Mutations in a minibinder for a DUF3990 domain-containing protein from Bacillaceae

Target sequence: MPTFVGYHGTKRSDARRIEQTNFVISPKIGWLGKGAYFFEENSILAESWAHYKYGTSIEVLETVLEVPQDKIFDVSHPYSNDTRDFYEARDELIEIMVENGIDLEEEKSQLEGKVLDFICNKRGILLVRAYTYTYQENDRKDNRRLFSRFSNGIELCAKHNGIIKKKQILTSKTG

Starting binder sequence: MSEETSKFIQKIKKAAKKNGDIDQEFMEKMLKKVKKFAKKHGKSSKEAYQLFKLVFFLVTDDD

The two are predicted to dock like this:
Amino acid sequence: MPTFVGYHGTKRSDARRIEQTNFVISPKIGWLGKGAYFFEENSILAESWAHYKYGTSIEVLETVLEVPQDKIFDVSHPYSNDTRDFYEARDELIEIMVENGIDLEEEKSQLEGKVLDFICNKRGILLVRAYTYTYQENDRKDNRRLFSRFSNGIELCAKHNGIIKKKQILTSKTG
Amino acid sequence: MSEETSKFIQKIKKAAKKNGDIDQEFMEKMLKKVKKFAKKHGKSSKEAYQLFKLVFFLVTDDD
Repeated sequence: MPTFVGYHGTKRSDARRIEQTNFVISPKIGWLGKGAYFFEENSILAESWAHYKYGTSIEVLETVLEVPQDKIFDVSHPYSNDTRDFYEARDELIEIMVENGIDLEEEKSQLEGKVLDFICNKRGILLVRAYTYTYQENDRKDNRRLFSRFSNGIELCAKHNGIIKKKQILTSKTG
Repeated sequence: MSEETSKFIQKIKKAAKKNGDIDQEFMEKMLKKVKKFAKKHGKSSKEAYQLFKLVFFLVTDDD
């Protein structure tokens, strides 16, 4: 069974609550759909993101996710069957929206997350995996917003909290 | 989009909010309702499934 190590950075109070209970599957439609979001293997990205979003009073949760291979939807590889299925569904939805007079400009921010959620609900997918570029501190230098077309991380979107087998707040060993 | 289709979508959207979540059970019920609506309006099976995707997209919301 595939196993993933995921890192989730958030406010200290929220991190403590999650450690004692469990993640809540967010109703917010993120770029990989509804779910709990993690940075795969990279606690520093999670920490950096949480600091940027919440300031200094944050924690990073280390989690272990266990997911059957056939319940993973992985769009990291451009030529995989999963990526092909994603774009096919996306193209069909765009055509249907245009035919029905739906304003794509108003829907574009949630389009891909909703396409992924449709696929996940249809196929019983429990985890979506994708390469990403996470905004870095140096990207903000000189009051600018730089970024790269090359990936610097991998994001996981857990569709069900039952796949999160372990969770603990990292005790910072500042190096 | 026809007025009849828009009213159908609003009905499903209200049901989705009452259910609180669009889980697989709700998806199956929604597909059945969409197929019935599509058949009533002379749509093919392919058109019915396309409508199902559209209905899902439009009724899926973040709170």

All structures and changes in binding described here are computed predictions, and none has been checked by experiment.

1. What happens with histidine in place of Gln24 and tryptophan in place of Gln50? The binder's Gln24 grazes target Asn121, Lys122 and Gly124, while its Gln50 rests against target Ile96. Prediction: Binding is reduced, and the binder cannot be placed reliably. The bulky tryptophan may crowd the target helix, though histidine could also be responsible.

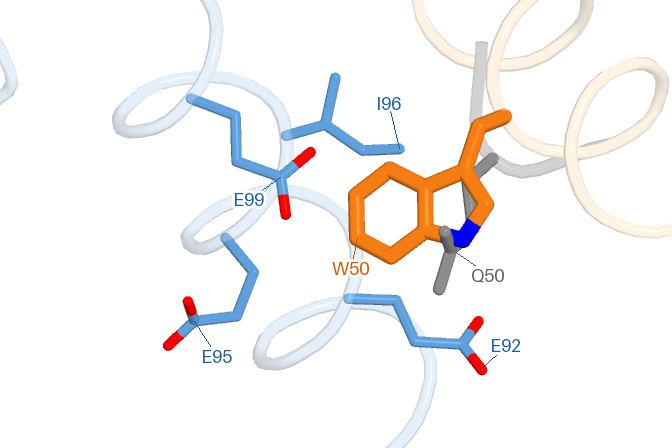
Tryptophan in place of Gln50 near target Glu92, Glu95, Ile96 and Glu99, with the old side chain gray, the new one orange and target residues blue. These views use one predicted model apiece and draw its polar contacts as dashes; a bond that most other predictions lack is treated as absent in the text.

2. Does it matter if asparagine stands in place of both Asp62 and Asp63? In the binder's tail, Asp62 touches target Lys28 and hydrogen-bonds to Gln110, and Asp63 brushes target Pro27. Prediction: Binding is essentially unchanged, and neither mutation is kept. Asn62 only skims target Pro27, Asn63 has no lasting partner, and binder residues 60 and 61 lose their backbone hydrogen bonds to target Lys114 and Lys34. These tail contacts seem to contribute little here.

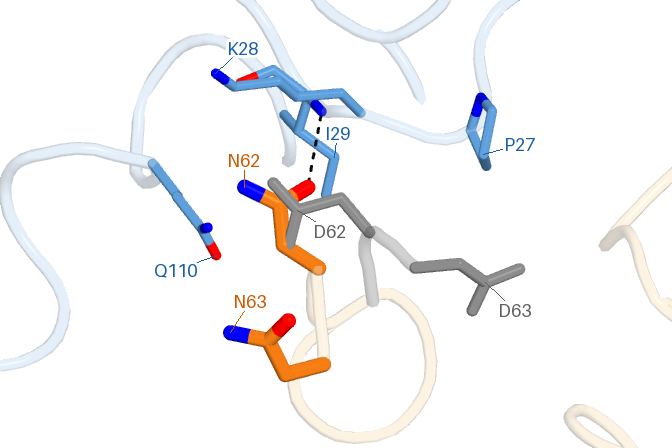
Asparagine in place of Asp62 and Asp63, with target Pro27, Lys28, Ile29 and Gln110.

3. What about tryptophan in place of Phe52 and glutamate in place of Asp61? The binder's Phe52 lies against target Phe118, and the backbone of its Asp61 hydrogen-bonds to target Lys34. Prediction: This variant has reduced binding and an uncertain position on the target. Both mutations preserve chemical character while adding size, so either could disturb the fit.

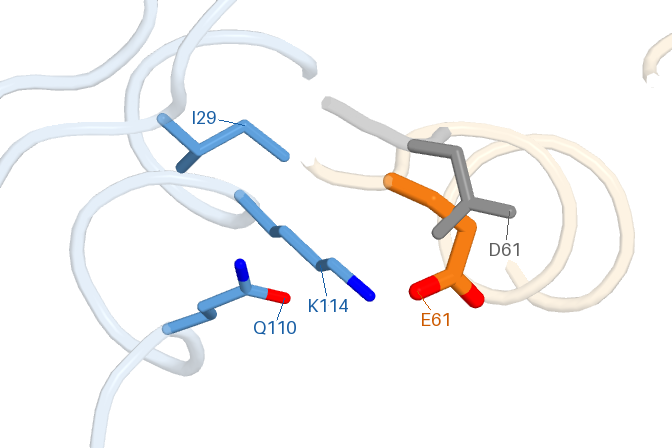
Glutamate in place of Asp61, with target Ile29, Gln110 and Lys114.

4. How does the binder fare with tryptophan in place of Phe52 and methionine in place of Phe57? Phe52 meets target Phe118. Phe57 nestles among target Leu93, Met97, Glu107, Leu111 and Lys114, and its backbone hydrogen-bonds to that lysine. Prediction: Binding stays about the same, so the starting design remains the best design so far. Met57 keeps target Leu93, Met97 and Lys114, while Trp52 only brushes Phe118 and Asn121. Binder Lys53, Leu54 and Phe56 gain contacts, but Met27 loses its own and Tyr49 loses a hydrogen bond. Flexible, nonpolar methionine appears to be a passable substitute for the ring. Tolerance of Trp52 here casts some suspicion on Glu61 in variant 3.

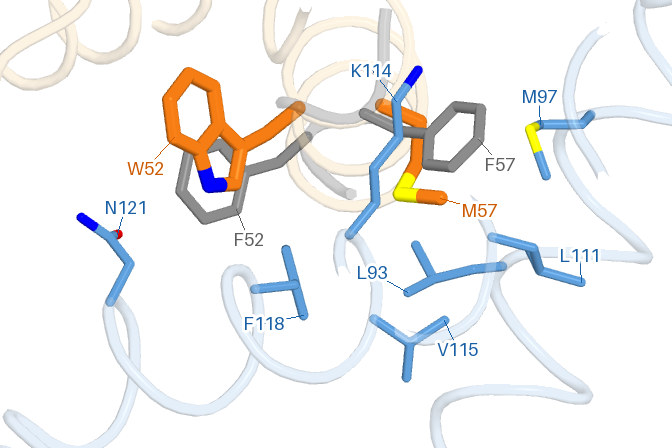
Methionine in place of Phe57 and tryptophan in place of Phe52, with target Leu93, Met97, Leu111, Lys114, Val115, Phe118 and Asn121.

5. What follows from tryptophan in place of Tyr49 and histidine in place of Phe57? The binder's Tyr49 touches target Phe118 and hydrogen-bonds to Lys122, and its Phe57 occupies the pocket around target Leu93, Met97 and Leu111. Prediction: Binding is greatly reduced, with no dependable arrangement of the complex. Histidine may be too polar for that pocket, and tryptophan lacks the hydroxyl of Tyr49. Their effects cannot be separated.

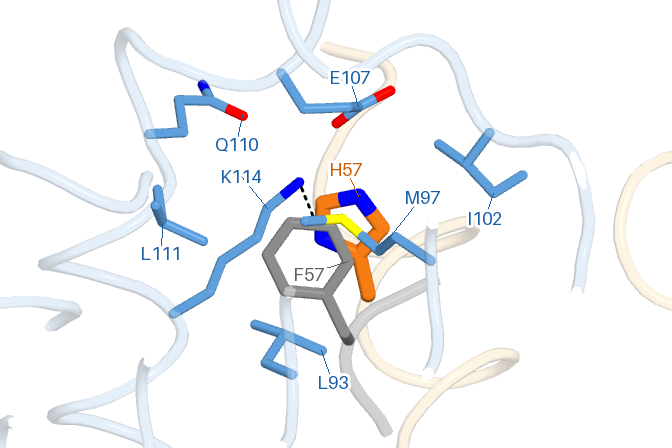
Histidine in place of Phe57, with target Leu93, Met97, Ile102, Glu107, Gln110, Leu111 and Lys114.

6. And with arginine in place of Met27 and leucine in place of Phe57? The binder's Met27 sits against target Phe118 and Asn121, and its Phe57 reaches into the pocket beside target Leu111. Prediction: There is a large reduction in binding, and the binder's placement is unresolved. Arginine brings positive charge to a nonpolar contact near target Lys122. Short, branched leucine may also fit the pocket less well than phenylalanine or methionine.

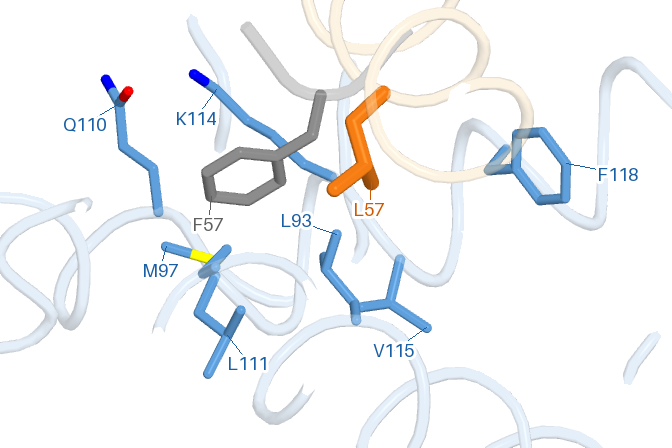
Leucine in place of Phe57, overlaid on the earlier design's pose, with target Leu93, Met97, Gln110, Leu111, Lys114, Val115 and Phe118.

7. What is the effect of tyrosine in place of Phe57 and asparagine in place of Asp63? The binder's Phe57 touches target Glu107 as well as the pocket's nonpolar residues, and its Asp63 grazes target Pro27. Prediction: Binding is improved, and this becomes the best design so far. Tyr57 retains the ring's contacts and adds hydrogen bonds to the side chain and backbone of target Glu107, while Asn63 has no steady partner. A hydroxyl meeting the pocket's polar edge is the likely explanation, although both mutations arrive together and both are carried forward.

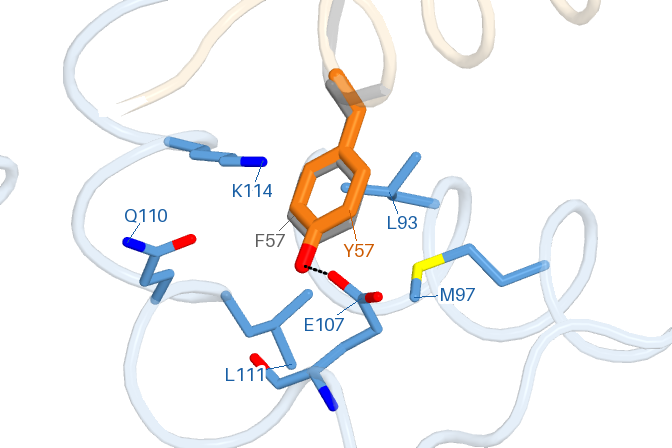
Tyrosine in place of Phe57, with target Leu93, Met97, Glu107, Gln110, Leu111 and Lys114.

8. What does asparagine in place of Leu54 do? This binder leucine leans on target Ile96 and Asn100. Prediction: The mutation alone leaves binding sharply reduced and the docking uncertain. Asparagine is similar in size but polar, so it probably makes a poor partner for Ile96. It also favors helices less than leucine does.

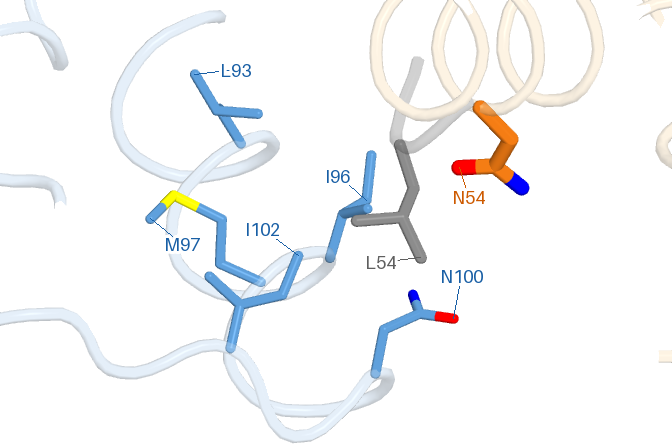
Asparagine in place of Leu54, with target Leu93, Ile96, Met97, Asn100 and Ile102.

9. Suppose the binder has phenylalanine in place of both Ile22 and Tyr57? The backbone of Ile22 hydrogen-bonds to target Asn121, and Tyr57 hydrogen-bonds to target Glu107. Prediction: Binding is reduced relative to variant 7. Phe57 still fills the pocket but loses the bonds to Glu107, Phe22 makes no consistent contact, and binder Met27 parts from target Phe118. This fits a useful role for the tyrosine hydroxyl, though the loop mutation may account for some or all of the loss.

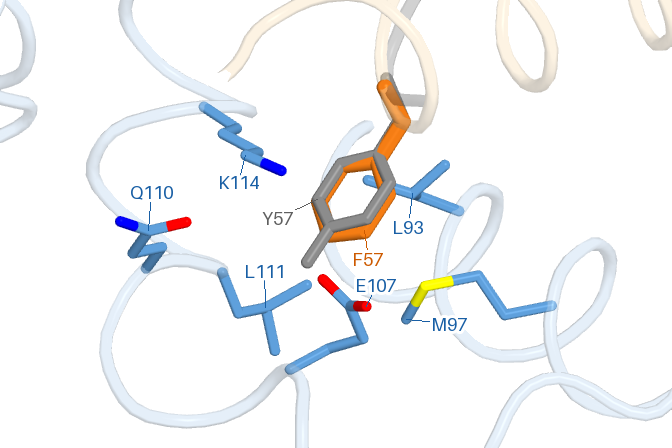
Phenylalanine in place of Tyr57, with target Leu93, Met97, Glu107, Gln110, Leu111 and Lys114.

10. What comes of glutamine in place of Ile22 and serine in place of Phe56? The binder's Ile22 bonds through its backbone to target Asn121, and its Phe56 covers target Asp117 and Phe118. Prediction: Binding is much reduced, and no trustworthy complex emerges. Small, polar serine would leave part of Phe118 uncovered, while glutamine could unsettle the binder's loop.

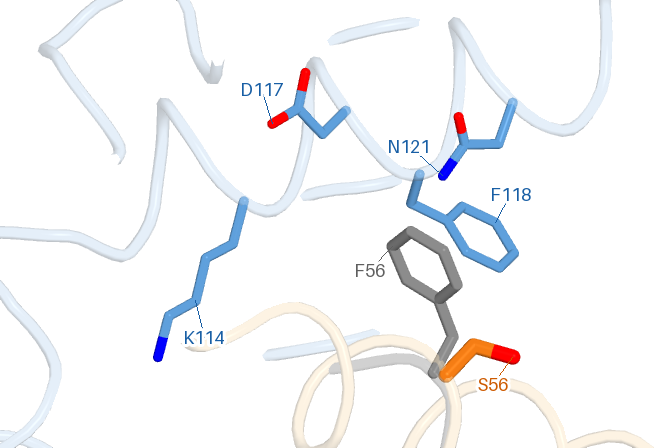
Serine in place of Phe56, with target Lys114, Asp117, Phe118 and Asn121.

11. Does valine in place of Met1 make a difference? The binder's first residue touches target Asn100. Prediction: Binding is reduced. Val1 still touches Asn100, so the contacts offer no clear explanation.

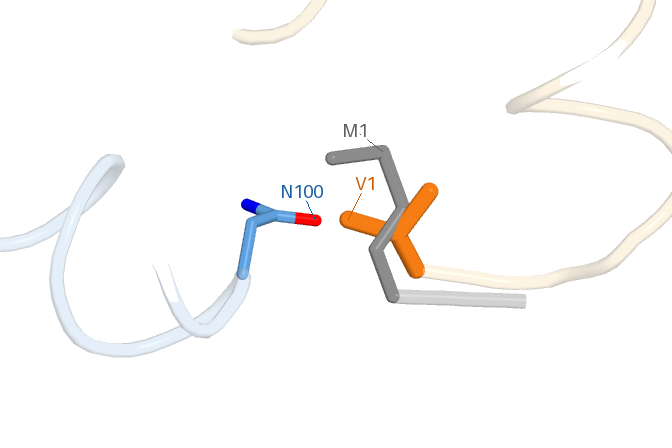
Valine in place of Met1, with target Asn100.

12. What about aspartate in place of Met1 and asparagine in place of Asp61? The binder's Met1 rests on target Asn100, and the backbone of its Asp61 bonds to target Lys34. Prediction: A steep reduction in binding follows, and the binder has no reliable position. Like valine, aspartate lacks methionine's reach, and Asn61 removes a negative charge near target lysines. Either might matter.

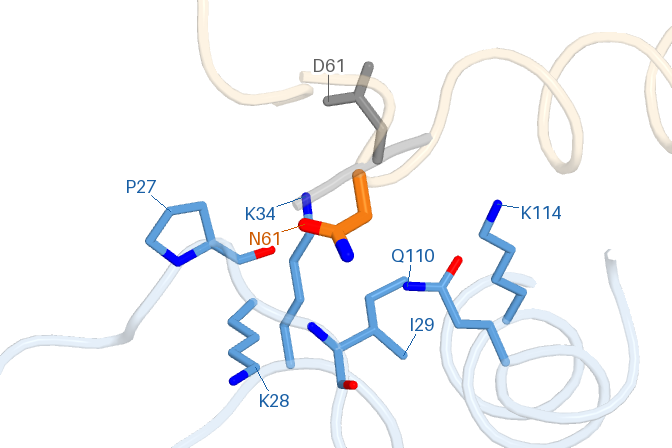
Asparagine in place of Asp61, with target Pro27, Lys28, Ile29, Lys34, Gln110 and Lys114.

13. How do histidine in place of Tyr49 and asparagine in place of Asp61 combine? In the best design so far, Tyr49 lies against target Lys122 and Asp61 bonds through its backbone to target Lys34. Prediction: Binding is strongly reduced, and the placement is doubtful. Histidine offers a smaller ring than tyrosine. Position 61 may need aspartate's short length as well as its charge, since glutamate also appears in a weaker variant, but it is never mutated alone.

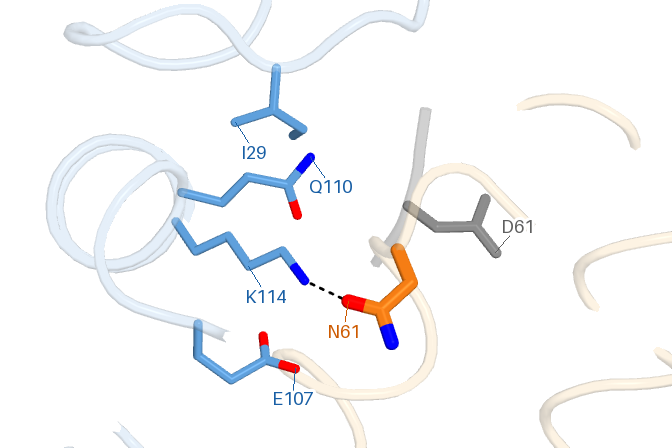
Asparagine in place of Asp61, with target Ile29, Glu107, Gln110 and Lys114.

14. What results from serine in place of Phe52 and aspartate in place of Leu54? These binder residues meet target Phe118 and the Ile96–Asn100 stretch, respectively. Prediction: Binding is heavily reduced, and the fit cannot be established. Both mutations put polar groups against nonpolar target surface. Given variant 8, Asp54 could be enough to cause the loss.

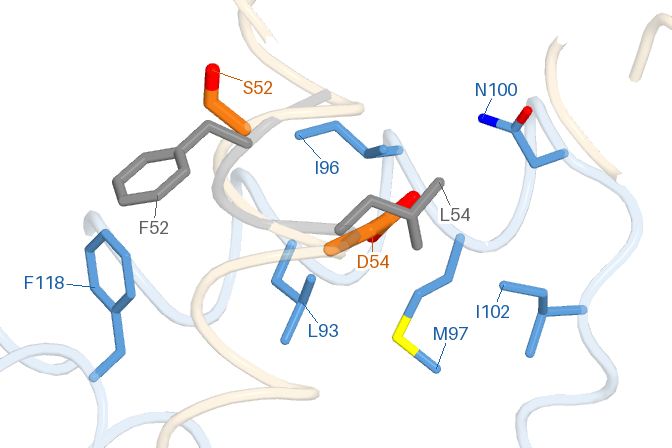
Aspartate in place of Leu54 and serine in place of Phe52, overlaid on the earlier design's pose, with target Leu93, Ile96, Met97, Asn100, Ile102 and Phe118.

15. What does asparagine in place of Thr60 do? Just past the binder's third helix, Thr60 touches target Lys114 and hydrogen-bonds to it through the backbone. Prediction: Improved binding makes this the best design so far, and Asn60 is kept. It preserves the backbone bond and adds hydrogen bonds to target Lys34 and Asp117. An amide can both accept and donate hydrogen bonds, which probably suits these oppositely charged neighbors.

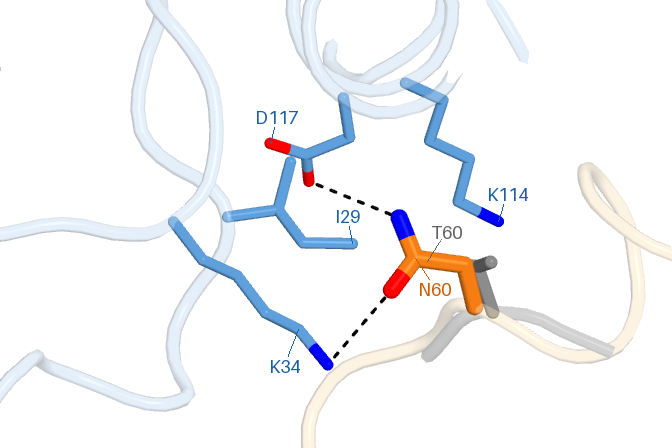
Asparagine in place of Thr60, with target Ile29, Lys34, Lys114 and Asp117.

16. What happens with leucine in place of Lys53 and asparagine in place of Asp62? The binder's Lys53 forms a salt bridge with target Glu92 and touches Ile96 and Phe118. Its Asp62 now hydrogen-bonds to target Gln110 and the backbone of Ile29. Prediction: Binding is greatly improved, and both mutations are kept. Leu53 settles among target Ala89, Glu92, Leu93 and Phe118, while Asn62 keeps the same hydrogen bonds. Binder Gln24 and Met27 gain contact with target Lys122, Lys46 forms a salt bridge with target Glu95, and Leu58 leaves target Ile102. Filling a mostly nonpolar hollow plausibly outweighs the lost salt bridge, although leucine is not tried separately.

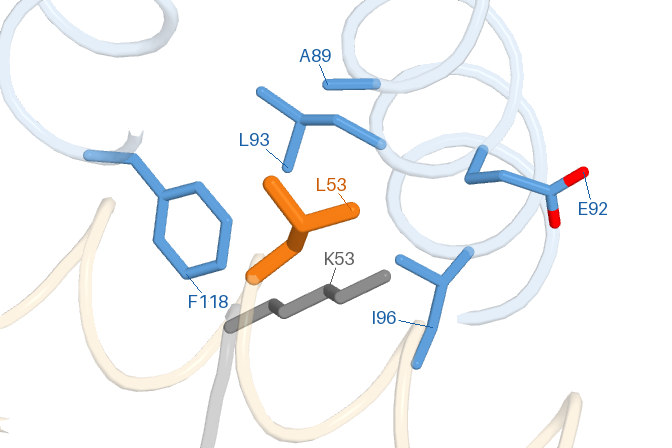
Leucine in place of Lys53, with target Ala89, Glu92, Leu93, Ile96 and Phe118.

Variant 16 is the best overall, with a confidently modelled interface and predicted binding far better than at the start. It carries Leu53, Tyr57, Asn60, Asn62 and Asn63.

Final binder sequence: MSEETSKFIQKIKKAAKKNGDIDQEFMEKMLKKVKKFAKKHGKSSKEAYQLFLLVFYLVNDNN

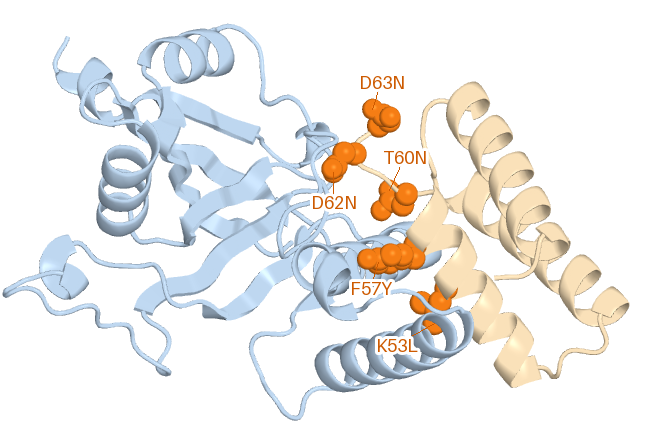
The whole final complex, with the target pale blue, the binder pale orange and side chains that differ from the start as orange spheres.

What does this target want from a binder? The predictions favor a nonpolar face on the binder's third helix, spanning target Leu93, Ile96, Met97, Leu111 and Phe118. That means leucine at binder positions 53 and 54, with Tyr49, Phe52 and Phe56 gathered around target Phe118 alongside Met27. Position 57 appears best served by tyrosine, whose ring fills the pocket while its hydroxyl reaches target Glu107.

Around this core, the predictions favor matched polar groups: binder Asn60 between target Lys34 and Asp117, Gln50 and Lys46 facing the Glu92–Glu95 patch, and Asn62 beside Ile29 and Gln110. They also favor retaining binder Met1 and, less certainly, Ile22 and Asp61. The clearest thing to avoid is a polar side chain at position 54. Paired mutations also caution against serine at 52 or 56, histidine or leucine at 57, arginine at 27, tryptophan at 50 and replacing Tyr49.